# Side-chain swaps in a minibinder for restriction endonuclease subunit S

The target is restriction endonuclease subunit S from *Staphylococcus argenteus*.

Target sequence: MNSLKNIADIRTGYAFKSSEYIYSSKLSVLRTLNISKTSCLIERNNLKFVSNDYINIPKYNKYSLEIFDTLLVTVGGSIGNIGIITESNLPSLQNQNMWRFRTLNSKINNPLIYNIIKM

Starting minibinder: SGKEYFKRMLKALESVKHAKNKKEKLKRLDKAMEIYEELIEELGDTEEEKLLRELAEFYLVILKVWKETVENN

Folding the sequences together gives this model.
């Protein structure tokens, strides 16, 4: 149990209200339905967006996702489903009903890792 | 190459998602952990490989939590 905490930072997301969504922006909110049932990648269809200004507001910015963050669904019929954040999913904020696993060991924006995932 | 290692890591995870029932899903989770353990041993000491090893160890944590979640549901 303690060894798991030494490797990964695990956080819950924020309960965005439907009234916060706007038609389109650069900043998406990743929800449980965006996690593919068949691949470990995040599906880009049916995305929800919030104001780009949210990135400048500390209480929302702390839910920002990073490359290689992994989401695990904790509520509902898709409990245990996972999705891996890649460059194409950013910038984005973590919605509720999922855990986010982030590595504690190194910065994920290392150029070598970026080139590996750009398949 | 790093891309080949990463593709193997993703395919192991995706195999779990294609399982048809809980028993098969748990079996594939155990297999995925074995594949990741083998990858950790196979990776060398270049900077790219060191980062991939850290990533593989991180996903082993996720695989353990994933298995517990499946077992309990």
């Amino acid at each position: 149990m303690n060894s798991l905490k030494n490797i990964a930072d695990i956080r819950t997301g924020y309960a965005f209200k439907s009234s916060e969504y706007i038609y389109s922006s650069k900043l998406s909110v990743l929800r449980t339905l965006n996690i593919s049932k068949t691949s470990c990648l995040i599906e880009r269809n049916n995305l929800k967006f919030v104001s780009n200004d949210y990135i400048n507001i500390p209480k929302y910015n702390k839910y920002s996702l990073e490359i290689f963050d992994t989401l695990l669904v904790t509520v509902g019929g898709s409990i245990g489903n996972i999705g891996i954040i890649t460059e194409s999913n950013l910038p984005s904020l973590q919605n509720q009903n999922m855990w986010r696993f982030r590595t504690l060991n190194s910065k994920i924006n290392n150029p070598l890792i970026y080139n590996i995932i750009k398949m | 190459s790093g891309k080949e290692y990463f593709k193997r890591m993703l395919k192991a995870l995706e195999s779990v998602k294609h399982a048809k029932n809980k028993k098969e899903k748990l079996k594939r989770l155990d297999k995925a952990m074995e594949i990741y353990e083998e990858l950790i041993e196979e990776l060398g000491d270049t900077e790219e490989e060191k980062l991939l090893r850290e990533l593989a160890e991180f996903y082993l944590v996720i695989l353990k939590v994933w298995k517990e979640t499946v077992e309990n549901n």

All structures and binding changes described here are computed predictions, not measurements.

## Trial 1

What happens on changing the binder's phenylalanine 6 to tyrosine in helix 1 and phenylalanine 58 to tyrosine in helix 3?

The design ranks higher and becomes the template, the base for further swaps. Tyr58 keeps the old ring's packing against target Ile7, Ala8 and Phe101 through Thr103, and adds hydrogen bonds to the backbone of target Phe68 and Phe101. Tyr6 stays on target Ile116 and Ile117 but leaves Met119. The new hydrogen bonds plausibly help, though the two swaps are not tested separately.

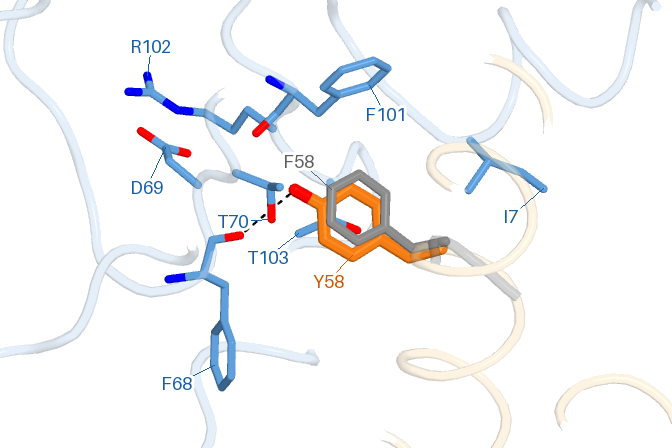
Phenylalanine 58 to tyrosine, with the old side chain gray, the new one orange and target residues, including Phe68 and Phe101, blue. In every panel, a dashed line is a polar contact in that particular model; the discussion ignores those that don't recur across predictions.

## Trial 2

How does the binder respond to leucine 13 to proline with isoleucine 62 to lysine?

It ranks far lower and cannot be placed reliably on the target. In the template, Leu13 touches target Cys40 and Ile82, while Ile62 meets target Thr70 and Phe101. Proline may disrupt helix 1, and lysine may bury a charge on helix 3's contact face.

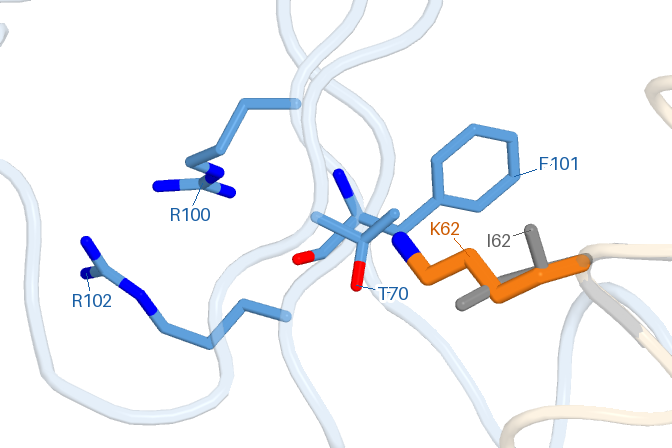
Isoleucine 62 to lysine, overlaid on the template's pose beside target Thr70 and Phe101.

## Trial 3

What comes of changing glutamate 47 to leucine and leucine 52 to isoleucine in the binder's third helix?

The modelled interaction gets weaker. Leu47 rests on target Leu112, which glutamate only grazes. Ile52 keeps target Ile116 but gives up Ile113, and binder Tyr6 slips off target Ile116. Isoleucine branches closer to the backbone than leucine and may fit less well here, although either swap could be responsible.

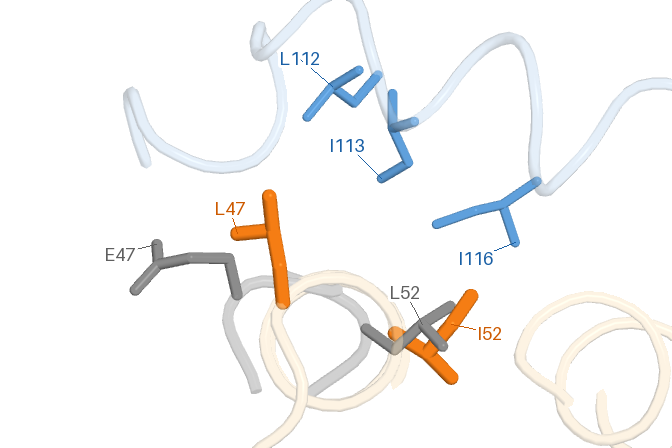
Leucine 52 to isoleucine and glutamate 47 to leucine, near target Leu112, Ile113 and Ile116.

## Trial 4

What does glutamate 48 to glycine do in the same helix?

The ranking holds about level, and the template stays. Glu48 lies against target Leu112 and Ile116, whereas glycine hardly reaches Ile116. Nearby contacts shift, some gained and some lost, so this side chain appears dispensable.

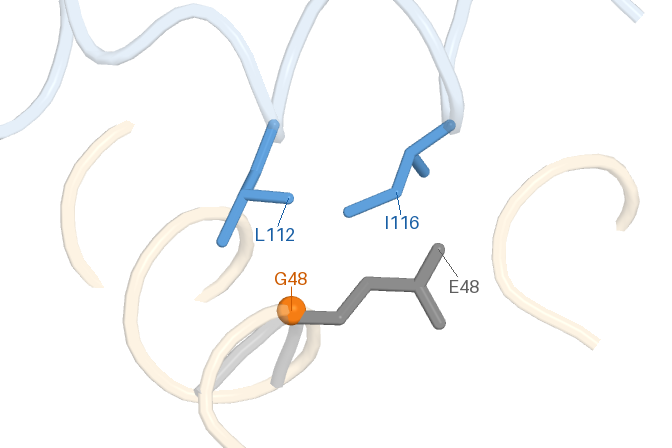
Glutamate 48 to glycine, beside target Leu112 and Ile116.

## Trial 5

How does the binder fare with histidine 18 to tyrosine and leucine 51 to glycine?

It ranks about the same, so neither swap is kept. In helix 1, Tyr18 preserves histidine's contact with target Thr38 and adds a hydrogen bond to its backbone. In helix 3, Gly51 loses leucine's packing against target Lys107, Asn110 and Leu112. A gain may offset a loss, or both may matter little.

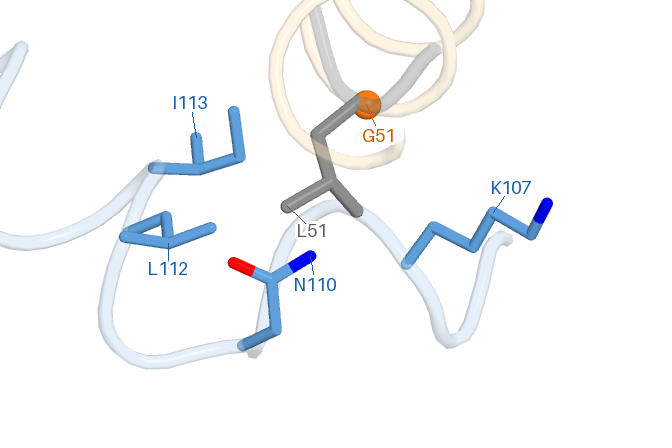
Leucine 51 to glycine, near target Lys107, Asn110 and Leu112.

## Trial 6

What follows from lysine 3 to alanine and lysine 17 to tyrosine in the binder's first helix?

The variant ranks far lower, and its placement is uncertain. The template's Lys3 touches target Ile116, while its Lys17 hydrogen-bonds to target Asn81 and the backbone of Ser36, Ser39 and Ile82. A rigid ring may not fit where flexible lysine does, though the loss of Lys3 could contribute.

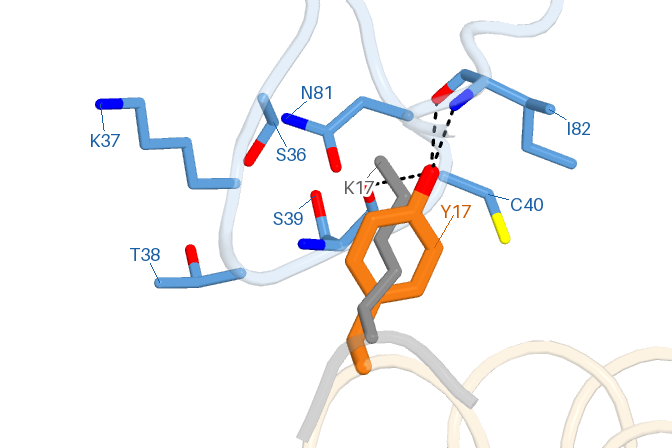
Lysine 17 to tyrosine, among target Ser36 through Cys40, Asn81 and Ile82.

## Trial 7

What is the effect of leucine 51 to glutamine with tyrosine 58 to arginine in the binder?

The modelled interaction gets much weaker, with no dependable binding arrangement. Since the binder tolerates losing Leu51 in trial 5, suspicion falls on Arg58, which puts a charge where a ring sits against target Ile7, Ala8 and Phe101.

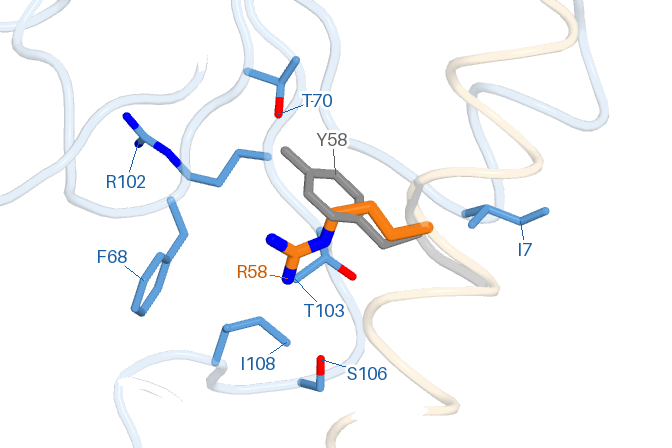
Tyrosine 58 to arginine, near target Ile7, Phe68, Arg102 and Thr103.

## Trial 8

Where do leucine 13 to isoleucine and glutamate 14 to alanine, both in helix 1, leave the binder?

It ranks far below the template. Ile13 only brushes target Cys40 and Ile82, leucine's packing partners. Ala14 loses glutamate's contacts with target Ser39 and Cys40, including a hydrogen bond to the Cys40 backbone. Together the swaps probably loosen the hold on this target loop.

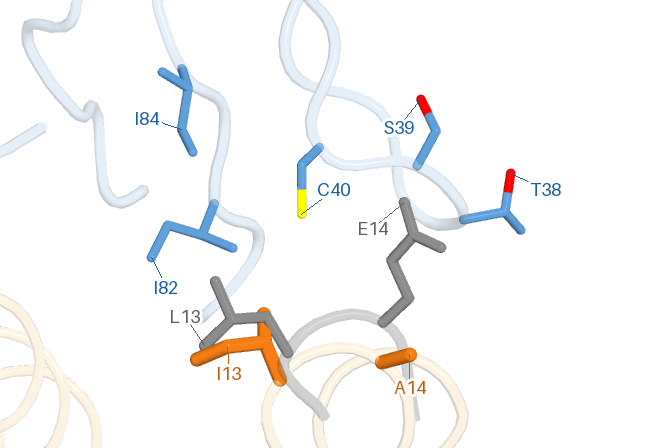
Leucine 13 to isoleucine and glutamate 14 to alanine, beside target Ser39, Cys40 and Ile82.

## Trial 9

What if the binder takes lysine 17 to glutamate and leucine 52 to valine?

It ranks far lower, and no trustworthy pose emerges. Glutamate cannot donate the hydrogen bonds that Lys17 gives the target backbone, and its charge may repel the carbonyl oxygens there. Valine may also fall short of target Ile113 and Ile116, which Leu52 reaches.

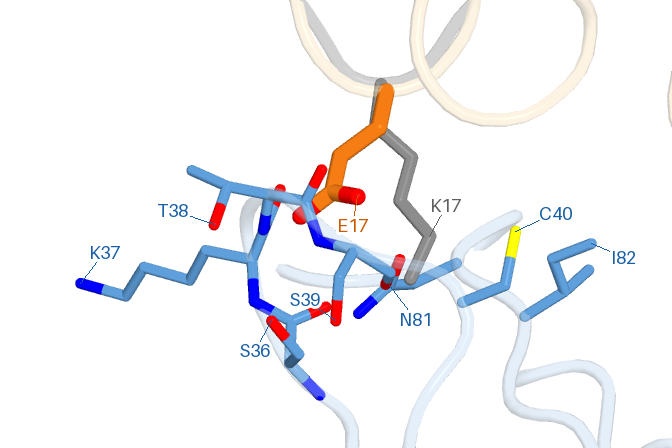
Lysine 17 to glutamate, overlaid on the template's pose near target Ser36, Ser39 and Ile82.

## Trial 10

How does tyrosine 58 to lysine affect the binder on its own?

The modelled interaction gets far weaker, leaving the binder's position unresolved. This swap isolates position 58. Lysine presumably cannot replace either the flat ring against target Ile7 and Phe101 or the well-placed hydroxyl that reaches the target backbone.

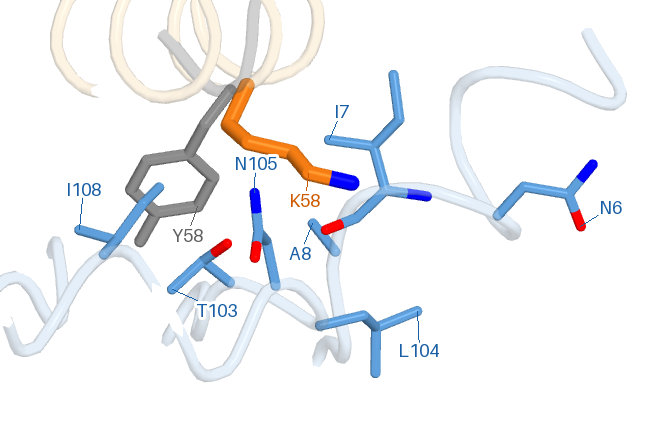
Tyrosine 58 to lysine, overlaid on the template's pose near target Ile7, Ala8 and Thr103.

## Trial 11

What about changing the binder's tyrosine 6 to methionine?

The design ranks lower. Met6 still touches target Ile116 and Ile117, but binder Lys3 loses target Ile116, and binder Leu55 loses target Phe68 and Ile108. A rigid ring may support the surrounding packing better than a flexible chain.

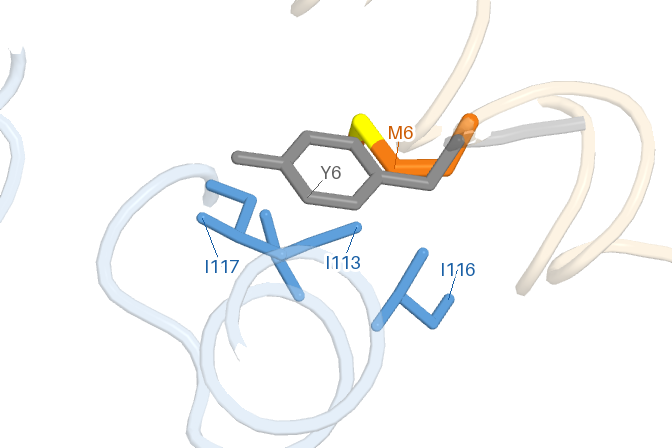
Tyrosine 6 to methionine, beside target Ile113, Ile116 and Ile117.

## Trial 12

What does lysine 17 to alanine do for the binder?

The modelled interaction gets stronger, and this variant becomes the template. Lysine's hydrogen bonds disappear, yet Ala17 sits against target Ser39 and Cys40, and binder Glu14 gains a hydrogen bond to that serine. A small side chain may let helix 1 settle against the loop while avoiding the cost of stripping water from a charge.

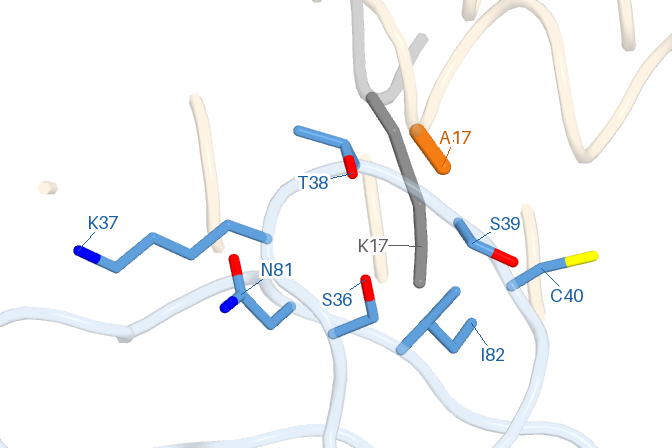
Lysine 17 to alanine, among target Ser39, Cys40, Asn81 and Ile82.

## Trial 13

How does this template respond to glutamate 14 to alanine and tyrosine 58 to proline?

The result ranks far lower, without a reliable bound structure. The swaps remove the side chains that hydrogen-bond to target Ser39 and Cys40 at one site and to the backbone of target Phe68 and Phe101 at another. Proline may also kink helix 3.

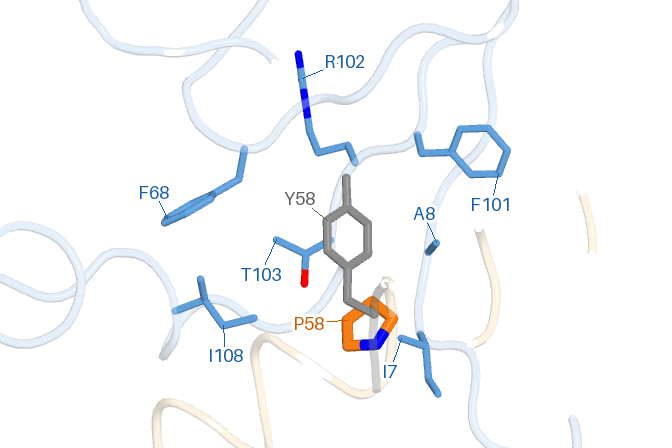
Tyrosine 58 to proline, overlaid on the template's pose near target Ala8, Phe68 and Phe101.

## Trial 14

What results from changing the binder's alanine 17 to arginine?

The modelled interaction becomes much weaker. Arg17 reaches target Lys37 and Asn81 and hydrogen-bonds to the backbone of target Ser39 and Ile82. However, alanine's packing against target Ser39 and Cys40 goes, as does binder Glu14's bond to that serine. A close fit seems to matter more here than added hydrogen bonds.

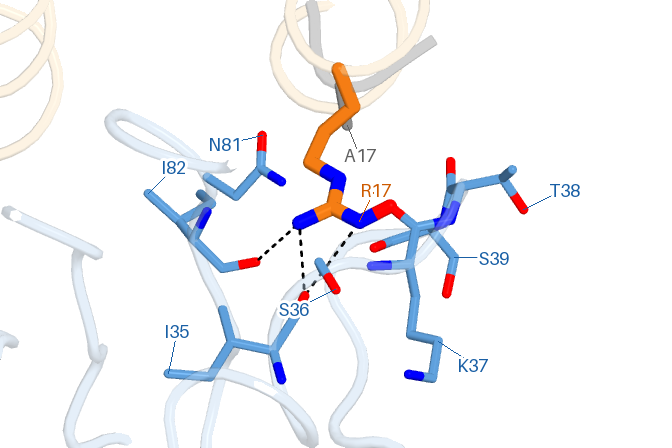
Alanine 17 to arginine, near target Lys37, Ser39, Asn81 and Ile82.

## Trial 15

How do tyrosine 6 to isoleucine and alanine 17 to lysine play out in the binder?

The pair ranks lower. Lys17 recovers its earlier hydrogen bonds, but binder Glu14 again loses its bond to target Ser39. Ile6 keeps target Ile116 and Ile117 but misses Met119, which Tyr6 touches in this template. Trial 12 suggests that lysine explains at least part of the drop.

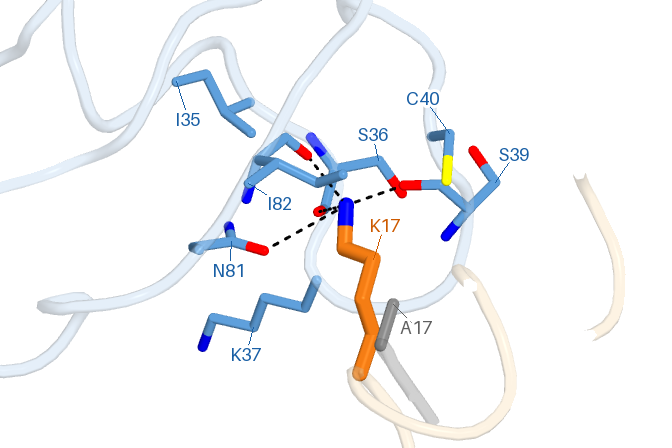
Alanine 17 to lysine, near target Ser36, Ser39, Asn81 and Ile82.

## Trial 16

What happens with lysine 3 to tyrosine and tyrosine 6 to phenylalanine in the binder?

The design ranks far lower. Both positions lose target Ile116, with Tyr3 moving to target Met119 and Phe6 retaining only target Ile117. Binder Glu14 also loses its hydrogen bonds to target Ser39 and Cys40, which suggests that the swaps together shift helix 1.

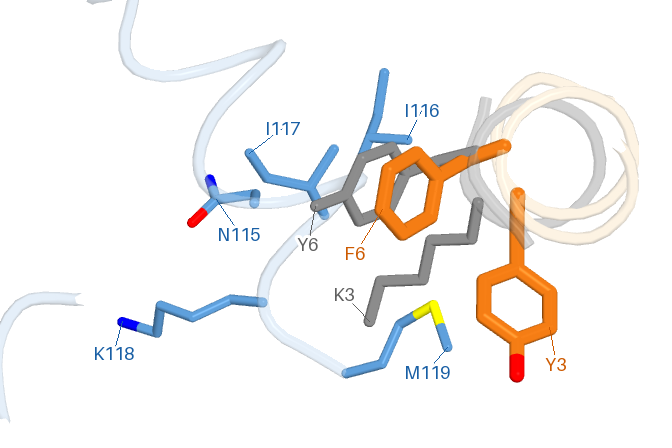
Tyrosine 6 to phenylalanine and lysine 3 to tyrosine, beside target Asn115 through Met119.

## Trial 17

What do tyrosine 59 to tryptophan and isoleucine 62 to valine do in the binder's third helix?

The modelled interaction gets stronger, and both swaps are kept. Trp59 retains tyrosine's contact with target Ile84, adds Phe68 and hydrogen-bonds to Thr70. Val62 still meets target Thr70 and Phe101, while binder Tyr58 gains hydrogen bonds to that threonine's backbone and side chain. The smaller valine may make room for the larger ring, but neither swap can be credited alone.

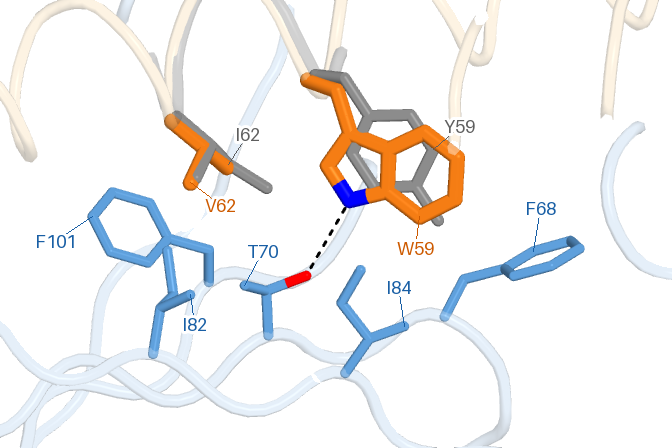
Isoleucine 62 to valine and tyrosine 59 to tryptophan, near target Phe68, Thr70, Ile84 and Phe101.

## The best design

The design from trial 17 is the best overall and ranks far higher than the start. It carries Tyr6 and Tyr58 from trial 1, Ala17 from trial 12, and the new Trp59 and Val62.

Final sequence: SGKEYYKRMLKALESVAHAKNKKEKLKRLDKAMEIYEELIEELGDTEEEKLLRELAEYWLVVLKVWKETVENN

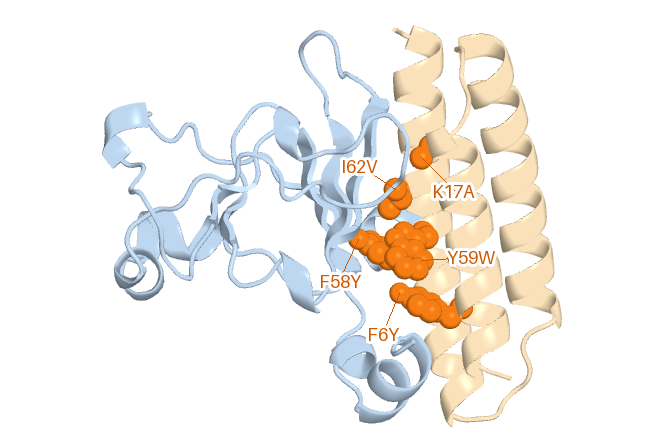
The final complex, with the target pale blue, the binder pale orange and side chains that differ from the start as orange spheres.

## What this target wants from a binder

On binder helix 3, the predictions favor aromatic side chains that both pack and hydrogen-bond against the target's strands around Phe68, Thr70 and Phe101: tyrosine at 58, and tryptophan at 59 paired with valine at 62. Binder Val61, Val65 and Trp66 extend this nonpolar face, although no trial tests them.

On binder helix 1, they favor tyrosine at 6 against target Ile116 and Ile117, with glutamate at 14 and a small alanine at 17 against target Ser39 and Cys40. Binder positions 18, 48 and 51 appear more forgiving.

The predictions argue against long, charged or bulky side chains at binder position 17 and against trading the ring at 58 for a positive charge. Prolines within the helices, lysine at 62 and replacements for binder Lys3, Leu13 or Leu52 also look unfavorable, though that evidence comes only from paired swaps.